The surface this binder covers is a mixed one: part of a β-sheet with small side chains and a few large apolar or aromatic ones, a loop at its edge, and one side of a neighboring helix lined with polar and small residues. It belongs to CyaY, the bacterial relative of frataxin, a protein involved in iron-sulfur cluster assembly. No laboratory measurements stand behind what follows; structures and binding effects alike are computational predictions.

The target chain reads: MMWPLAKVKFMSEAQFHEQVDDLFLQVEEILDEAESDIDYVNTSGLLTISCENASQIILSRQPPLSQVWLACLAGGLHFEQQQGSWRLTTDKSQTLGQCLAQALQAQAQERFDCSALDVLPA

The binder is an antibody Fv, a heavy-chain and a light-chain variable domain, and its residues are numbered straight along each chain rather than by an antibody scheme. The starting design reads: VH: EVQLVESGGGLVQPDGSLRLSCAVSGYSGSFFVIMNWIRQAPGKGLEWVASVFNLGGTTYNPSVKGRITISRDDSKNTFYLQMNSLRAEDTAVYYCARAEYDPDGHIVIVWGQGTLVTVSS VL: DIQLTQSPSSLSASVGDRVTITCRASQSISSKYFAVLNWYQQKPGKAPKLLIYAASTLASGVPSRFSGSGSGTDFTLTISSLQPEDFATYYCQQRYSLPLTFGQGTKVEIK

This is the structural model for those sequences.
Amino acid sequence: MMWPLAKVKFMSEAQFHEQVDDLFLQVEEILDEAESDIDYVNTSGLLTISCENASQIILSRQPPLSQVWLACLAGGLHFEQQQGSWRLTTDKSQTLGQCLAQALQAQAQERFDCSALDVLPA
Amino acid sequence: EVQLVESGGGLVQPDGSLRLSCAVSGYSGSFFVIMNWIRQAPGKGLEWVASVFNLGGTTYNPSVKGRITISRDDSKNTFYLQMNSLRAEDTAVYYCARAEYDPDGHIVIVWGQGTLVTVSS
Amino acid sequence: DIQLTQSPSSLSASVGDRVTITCRASQSISSKYFAVLNWYQQKPGKAPKLLIYAASTLASGVPSRFSGSGSGTDFTLTISSLQPEDFATYYCQQRYSLPLTFGQGTKVEIK
Repeated sequence: MMWPLAKVKFMSEAQFHEQVDDLFLQVEEILDEAESDIDYVNTSGLLTISCENASQIILSRQPPLSQVWLACLAGGLHFEQQQGSWRLTTDKSQTLGQCLAQALQAQAQERFDCSALDVLPA
Repeated sequence: EVQLVESGGGLVQPDGSLRLSCAVSGYSGSFFVIMNWIRQAPGKGLEWVASVFNLGGTTYNPSVKGRITISRDDSKNTFYLQMNSLRAEDTAVYYCARAEYDPDGHIVIVWGQGTLVTVSS
Repeated sequence: DIQLTQSPSSLSASVGDRVTITCRASQSISSKYFAVLNWYQQKPGKAPKLLIYAASTLASGVPSRFSGSGSGTDFTLTISSLQPEDFATYYCQQRYSLPLTFGQGTKVEIK
């Protein structure tokens, strides 16, 4: 057990940040194609989405837990990587892409195809 | 345990202005917080007025658009409702309410006691 | 805008009765991932108190005689055995989309 066996169960903090950076870039690319007036700001480890009606959707990183959190009008959702996909901690059949699309439908009244966020299906 | 105390209500003339405060104590450190102002006219139901999201986004009921501004002062842990061009129909008890989401997605909603705003000549 | 219509507007009941209050939304407010209808109890001169969130989840400290159910457009609050302290007005609220809206309320009076 003395070989470099560490971190078999979870990614390093550096790997986590790289994965979340890629995730946020993909979300920004999806939002760049929006028909409605959507703005976003990516600073301080957060991606803040401002919908046309001024409501917000926030994606934040939680490095100690290796999670991404989604805050929206409907509530707070927490996602962890499982087999290369970001999956809802309370229901692993649901992905970040699915939940984000639902939040955008509700708050921006626009359909988005967020399936690209599910890079590696389970 | 979070507690909310509203203040700043009172009698005001039509077209007047008033600033309500919501002081928050017992901070929980929750990541997902939405602060709300909700009003209730005498003998009537509840009406949402405005919200501010944890990172500063604000949104308003269309019925008060352009007359009401919600804001926050993080250094005082206090939220404000600035009301301008007041009308008789703005007469109500104004509540602040804090919606908090824990890591498991459970919701806790705490209400203040309310502050009465009366718009009368 | 999503309008919520409660039924009945008022009712009188005896201690021990089963009470059912309905809330109907003008459009669907639940999905595969979200069910964002809340129920509140308000007593005269007091702030509202959260009873049920997410249509069916009992808030902390709320007696088990309260329950919520429903999805889509039709939601129900049930009090299985009415107690004297349950004399109040009950409101549903949707948090699915803006503007946030409440039902008009249901007043429960003790006979």

In the starting model the heavy chain lies over the sheet. F31 and F32 in CDR-H1 reach target W69, A71 and neighbors, F53 and L55 in CDR-H2 cover S55 and I58, and Y101 in CDR-H3 rests on G75. The light chain takes the helix and loop: S31, Y33 and F34 in CDR-L1 meet Q102 and residues around it, while Y96, L98 and L100 in CDR-L3 lean on A106, S55 and L73. Each step below tries one mutation on the current lead, and the contacts are modelled afresh each time, so neighbors can shift too.

Start at the helix. Light-chain Y96, in CDR-L3, lays its aromatic ring against target A106. Valine is apolar as well, but much smaller and without a ring. Is Y96V tolerated without loss of affinity?

Yes, it is predicted to be tolerated, with affinity about unchanged. V96 makes only slight contact with A106 and L73. The likely reading is that the tyrosine's packing on a small alanine contributes little that the model counts. With no gain to keep, the current lead stays as it was, with Y96.

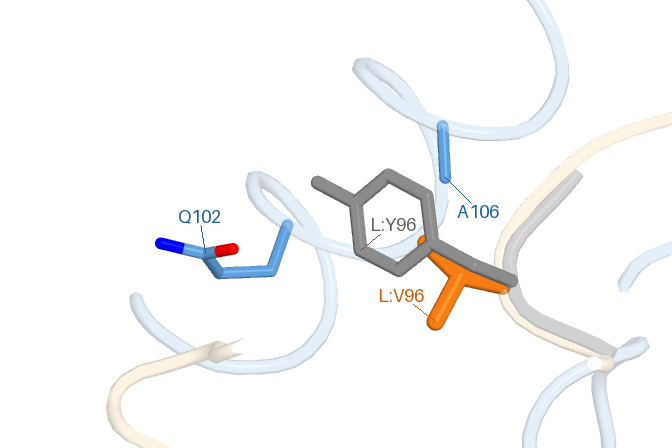
Close-up of light-chain Y96V, with the old side chain in gray, the new one in orange, and target Q102 and A106 in blue. Only one of the repeated predictions is pictured each time, with dashes for its possible hydrogen bonds; the description keeps to bonds found in a majority of the models.

Now the heavy chain's CDR-H3, where Y101 packs on target G75. Isoleucine gives up the ring and the hydroxyl for a compact, branched, apolar side chain. How does Y101I alter the way the binder recognizes the target?

Recognition is predicted to improve, plainly. I101 packs on A71 and G76 as well as G75, although light-chain F34 loses its packing on Q102. A compact apolar side chain probably suits this patch of small residues better than a bulky ring with a polar tip. Y101I is carried forward into the current lead.

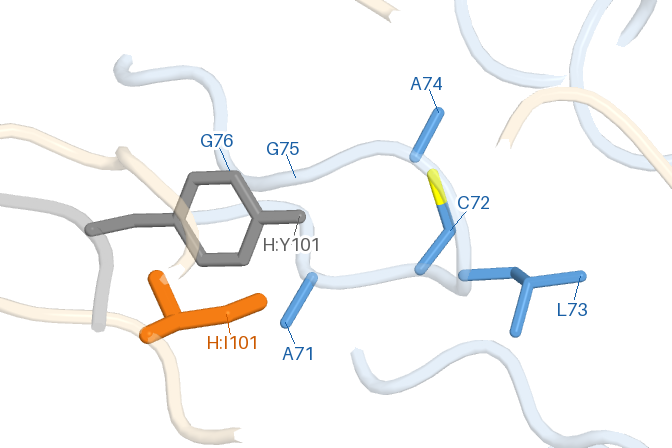
Close-up of heavy-chain Y101I with target A71, C72, L73, A74, G75 and G76.

Heavy-chain L55 sits in CDR-H2 and, in the current lead, packs on target T48. Aspartate is of similar size but carries a negative charge. Does L55D strengthen how the binder holds onto the target?

No, binding is predicted to get much weaker. The model cannot place D55 with any certainty, so no new contact can be read from it. A plausible cause is that a charge replaces an apolar side chain where nothing is seen to compensate for it. The mutation is dropped and L55 stays.

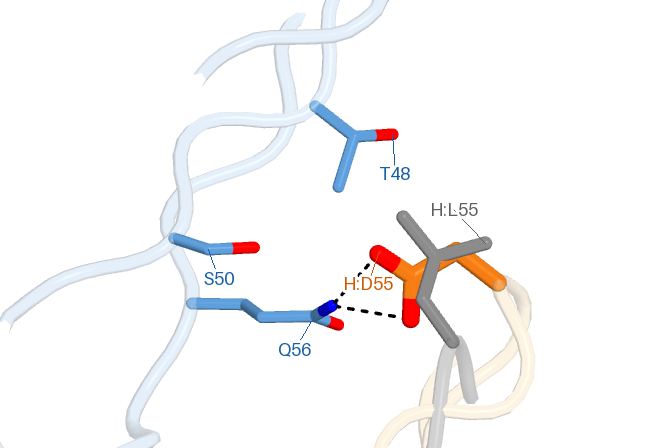
Close-up of heavy-chain L55D with target T48, S50 and Q56.

Back in CDR-H3, heavy-chain G105 has no side chain to offer; its backbone hydrogen-bonds with the backbone of target G76. Aspartate would add a short, negatively charged side chain there. Is G105D tolerated without loss of affinity?

Yes, and affinity is even predicted to improve, by a plain margin. D105 hydrogen-bonds to W69 and H78 and packs on G76. Around it, F32 and I101 both gain packing on W69, while I101 gives up A71. The new polar contacts to two side chains that can hydrogen-bond are the likely source of the gain, though the shifts nearby may share in it. The current lead now carries G105D alongside Y101I.

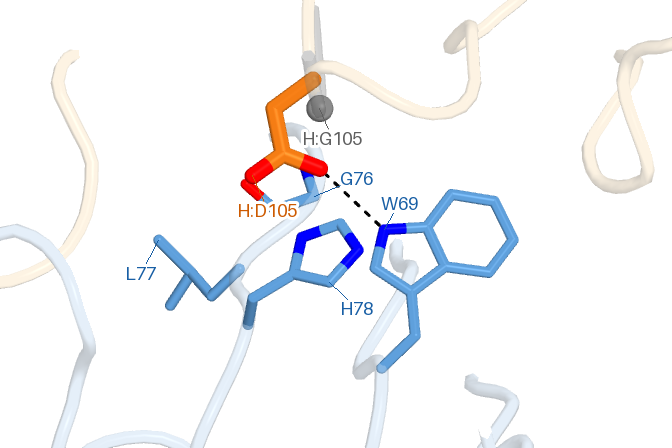
Close-up of heavy-chain G105D with target W69, G76, L77 and H78.

The same position can be asked a second question. D105 now hydrogen-bonds to target W69 and H78 and packs on G76; leucine is close in size but purely apolar. How does D105L alter the way the binder recognizes the target?

Recognition is predicted to worsen severely. L105 still packs on G76 and H78, but its side chain cannot hydrogen-bond, and I101 loses its packing on W69. Together with the previous step, this suggests that polarity matters here more than bulk. D105 stays in the current lead.

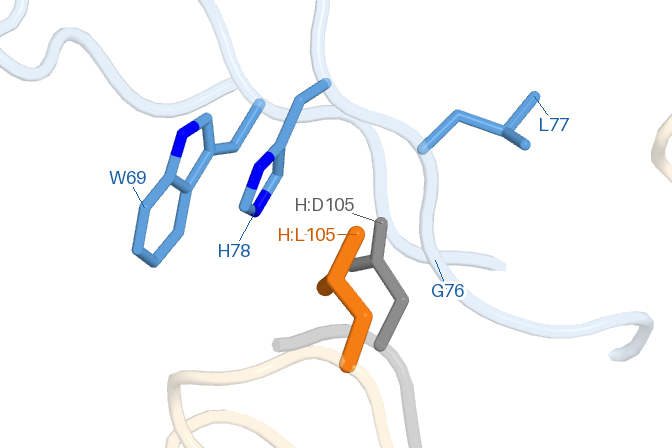
Close-up of heavy-chain D105L with target W69, G76, L77 and H78.

In CDR-H1, heavy-chain F31 packs on target W69, ring against ring system. Leucine remains apolar but is smaller and not aromatic. Does F31L strengthen how the binder holds onto the target?

Yes, it is predicted to strengthen binding, again plainly. Yet L31 makes only glancing contact with I58, S60 and W69, so the contacts do not explain the gain. What can be said is that this spot does not need an aromatic ring. F31L joins Y101I and G105D in the current lead.

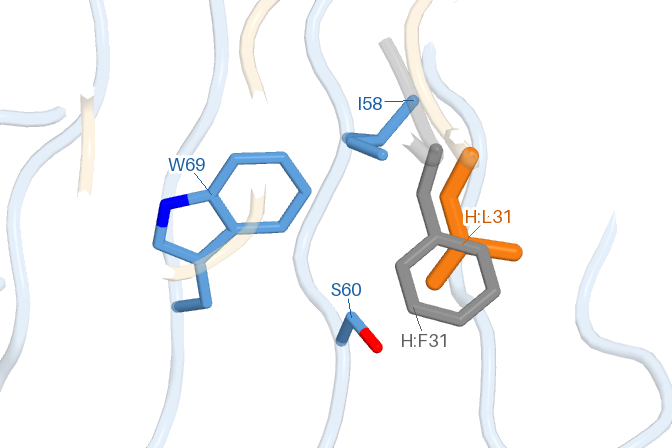
Close-up of heavy-chain F31L with target I58, S60 and W69.

On the light chain, K32 in CDR-L1 lays its long, positively charged side chain along target Q94. Serine is short, neutral and still polar. Is K32S tolerated without loss of affinity?

Yes, with affinity predicted to stay about the same. S32 hydrogen-bonds to Q94 instead of packing on it. Nearby, S31 gains a hydrogen bond to Q102 and Y33 gains packing on L77, but Y33 loses its hydrogen bond to Q94 and its packing on Q98. Gains and losses of this kind may roughly cancel. K32 stays in the current lead.

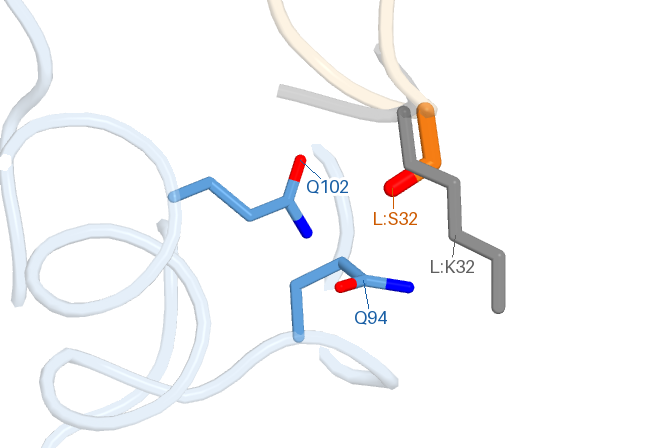
Close-up of light-chain K32S with target Q94 and Q102.

The next residue along, light-chain Y33, is one of the busiest in CDR-L1: it hydrogen-bonds to target Q94 and packs on Q94, Q98, C99 and Q102. Valine can do no hydrogen bonding through its side chain and covers less area. How does Y33V alter the way the binder recognizes the target?

Recognition is predicted to be about unchanged. V33 keeps its packing on Q94, C99 and Q102 and adds L77, while S31 picks up a hydrogen bond to Q102. The retained packing probably makes up for the lost hydrogen bond and smaller size. The current lead keeps Y33.

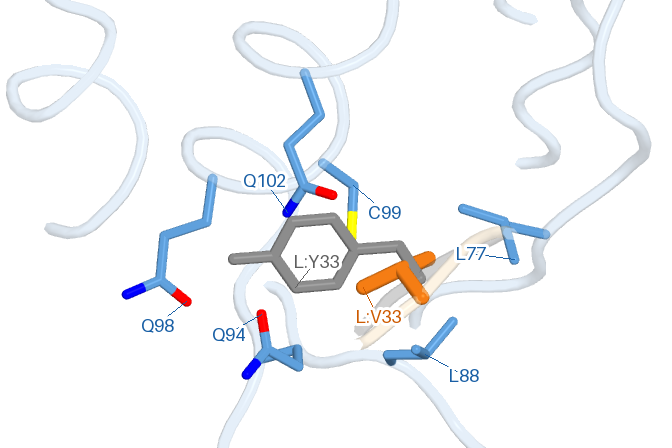
Close-up of light-chain Y33V with target L77, L88, Q94, Q98, C99 and Q102.

Return to light-chain Y96, still packed on target A106. Histidine keeps an aromatic ring but is smaller and more polar. Does Y96H strengthen how the binder holds onto the target?

No, binding is predicted to stay roughly where it was. H96 packs on A106 just as the tyrosine does. Since valine, with much lighter contact, also leaves the prediction about level, this position appears undemanding. Y96 remains.

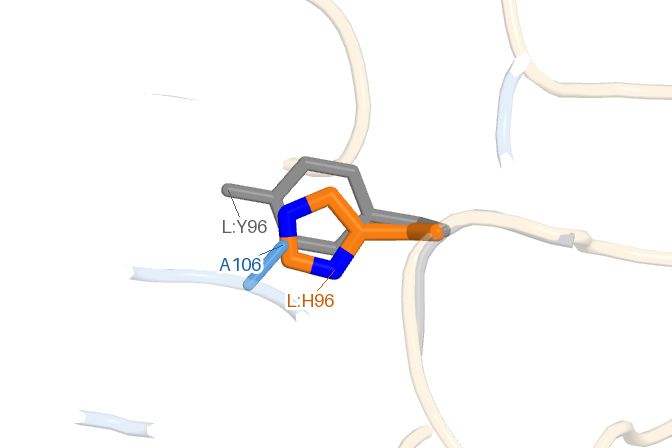
Close-up of light-chain Y96H with target A106.

Heavy-chain F32, beside the mutated position 31 in CDR-H1, spreads over target Q56, I58, W69, A71 and C72. Isoleucine is just as apolar in character, but smaller and not aromatic. Is F32I tolerated without loss of affinity?

No, much of the affinity is predicted to be lost. I32 reaches only I58 and A71, and a new hydrogen bond from light-chain S31 to Q102 does not make up for it. The likely reason is size: the smaller side chain cannot cover the same patch, W69 included. F32 stays in the current lead.

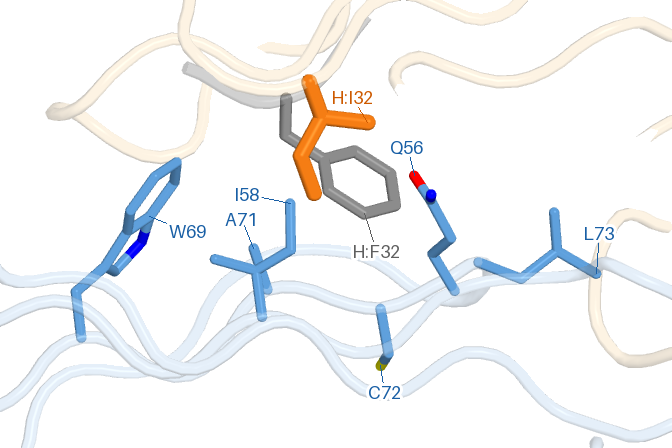
Close-up of heavy-chain F32I with target Q56, I58, W69, A71, C72 and L73.

Heavy-chain T58 in CDR-H2 lies at the fringe, with only slight contact to target N53 and A54. Valine has nearly the same shape but no hydroxyl. How does T58V alter the way the binder recognizes the target?

Recognition is predicted to be about unchanged. V58 grazes A54 and no longer meets N53. A side chain that touches so little probably has little to lose. T58 is kept.

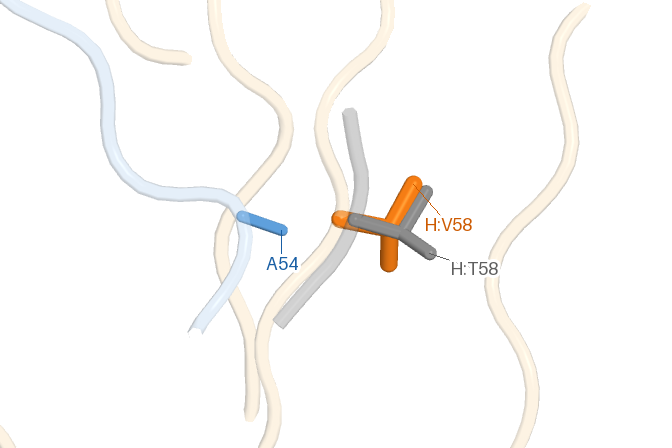
Close-up of heavy-chain T58V with target A54.

Light-chain L100, in CDR-L3, packs on target L73, one apolar side chain against another. Lysine is longer and ends in a positive charge. Does L100K strengthen how the binder holds onto the target?

No, binding is predicted to get weaker. K100 settles on no lasting contact with the target, although S31 gains a hydrogen bond to Q102. A charged side chain is likely a poor partner for apolar L73. The current lead keeps L100.

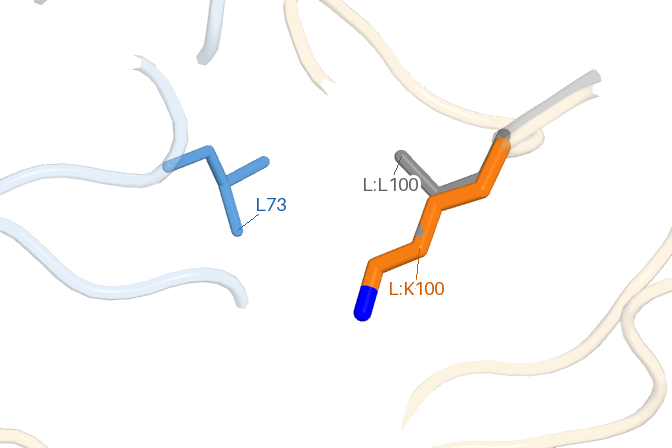
Close-up of light-chain L100K with target L73.

Another CDR-L3 leucine, light-chain L98, also packs on target L73. Valine is equally apolar and only a little shorter. Is L98V tolerated without loss of affinity?

No, some affinity is predicted to be lost. V98 packs on N53 rather than L73, and L100 loses its own contact with L73. The shorter side chain probably fails to hold the apolar contact that leucine makes. L98 stays.

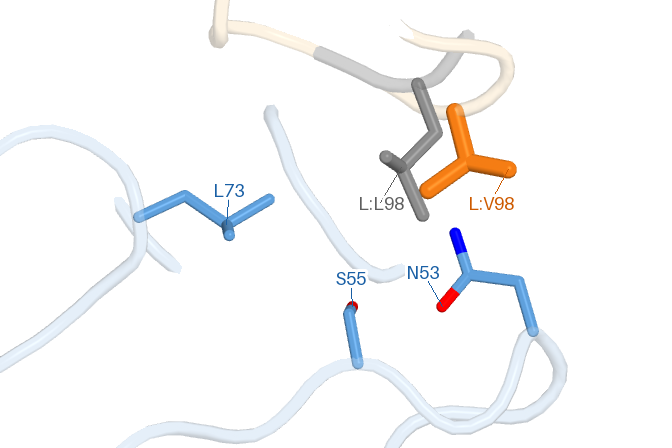
Close-up of light-chain L98V with target N53, S55 and L73.

In CDR-H2, heavy-chain F53 packs on target S55 and Q56. Leucine keeps the apolar character but loses the flat ring. How does F53L alter the way the binder recognizes the target?

Recognition is predicted to worsen severely. L53 still packs on Q56 but not on S55, and light-chain L100 drops its contact with L73. The smaller side chain likely covers too little here. The current lead holds on to F53.

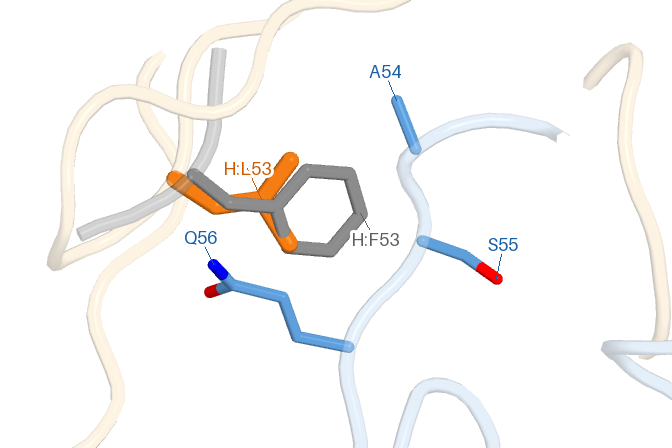
Close-up of heavy-chain F53L with target A54, S55 and Q56.

Heavy-chain G57, also in CDR-H2, lies close to target A54 and Q56 but makes only slight contact. Methionine would bring a long, flexible, apolar side chain. Does G57M strengthen how the binder holds onto the target?

No, binding is predicted to get weaker. M57 does pack on A54, and light-chain L98 gains packing on N53, so the listed contacts do not account for the loss. Crowding from the added bulk is possible but not shown. G57 stays.

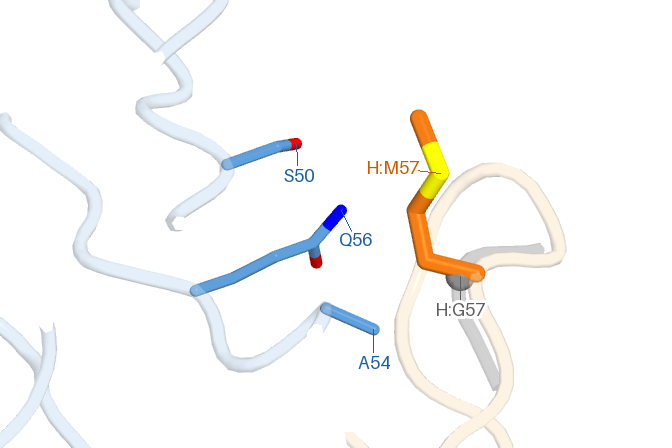
Close-up of heavy-chain G57M with target S50, A54 and Q56.

Light-chain Y33 comes up once more, with its hydrogen bond to target Q94 and its packing on Q94, Q98, C99 and Q102. Arginine is long and can hydrogen-bond, but it is positively charged. Is Y33R tolerated without loss of affinity?

No, much of the affinity is predicted to be lost. The model gives R33 no dependable position, so its contacts cannot be read. As valine is accepted here, the charge is a likelier culprit than the loss of the tyrosine's hydrogen bond. Y33 stays.

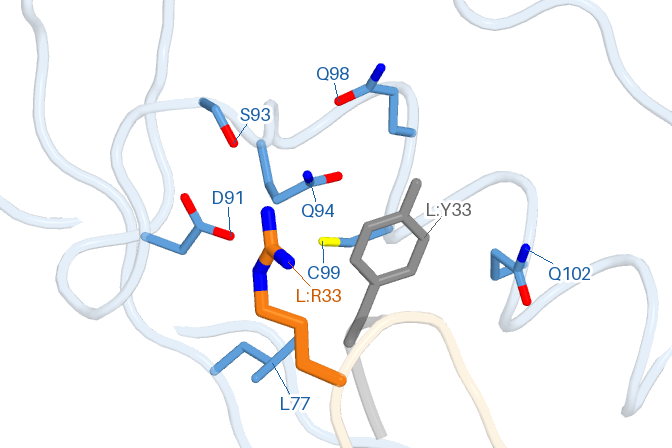
Close-up of light-chain Y33R, the variant laid onto the earlier design's pose, with target L77, D91, S93, Q94, Q98, C99 and Q102.

The best design overall is therefore the starting antibody with Y101I + G105D + F31L, all in the heavy chain. It is predicted to bind far better than the start, with moderate confidence in its modelled interface. Its sequence reads: VH: EVQLVESGGGLVQPDGSLRLSCAVSGYSGSLFVIMNWIRQAPGKGLEWVASVFNLGGTTYNPSVKGRITISRDDSKNTFYLQMNSLRAEDTAVYYCARAEIDPDDHIVIVWGQGTLVTVSS VL: DIQLTQSPSSLSASVGDRVTITCRASQSISSKYFAVLNWYQQKPGKAPKLLIYAASTLASGVPSRFSGSGSGTDFTLTISSLQPEDFATYYCQQRYSLPLTFGQGTKVEIK

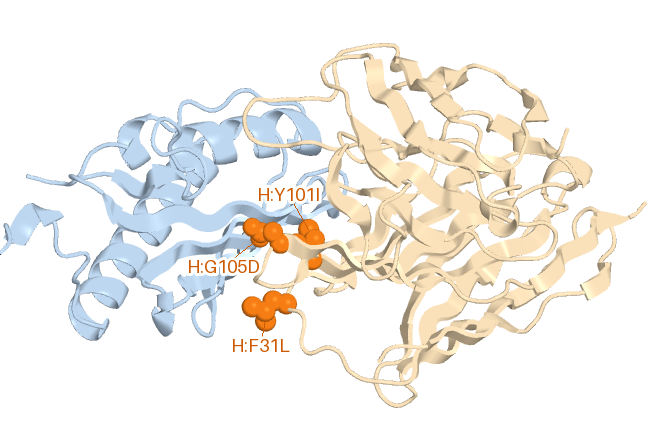
The whole final complex, with the target in pale blue, the binder in pale orange, and the side chains that differ from the start as orange spheres.

What, then, does this target want from a binder? Over the sheet, the predictions favor broad aromatic side chains at heavy-chain F32 and F53, since smaller apolar replacements at either cost a great deal. They favor an apolar residue at L55, where aspartate fails. Position 31 is different: leucine outranks phenylalanine there, for reasons the contacts leave open.

In CDR-H3, a compact apolar residue at 101 suits the small residues around G75, and a small, polar, hydrogen-bonding one at 105 suits W69 and H78. Aspartate outranks both glycine and leucine at 105, so neither an absent side chain nor an apolar one serves as well.

On the light chain, L98 and L100 are best left as leucines facing L73; a shorter side chain at one and a charged one at the other both weaken the prediction. Position 33 accepts tyrosine or valine but not arginine. Positions 32 and 96, like heavy-chain 58, leave room for change, at least for the substitutions tried.

What to avoid follows from this: charge set against the apolar patches, trimming of the large side chains that cover the sheet, and bulk at heavy-chain G57. An added contact is no guarantee of a gain, as G57M shows, and a lighter one is no proof of a loss, as F31L shows. These are preferences of a model, and whether the antibody truly binds CyaY remains unknown.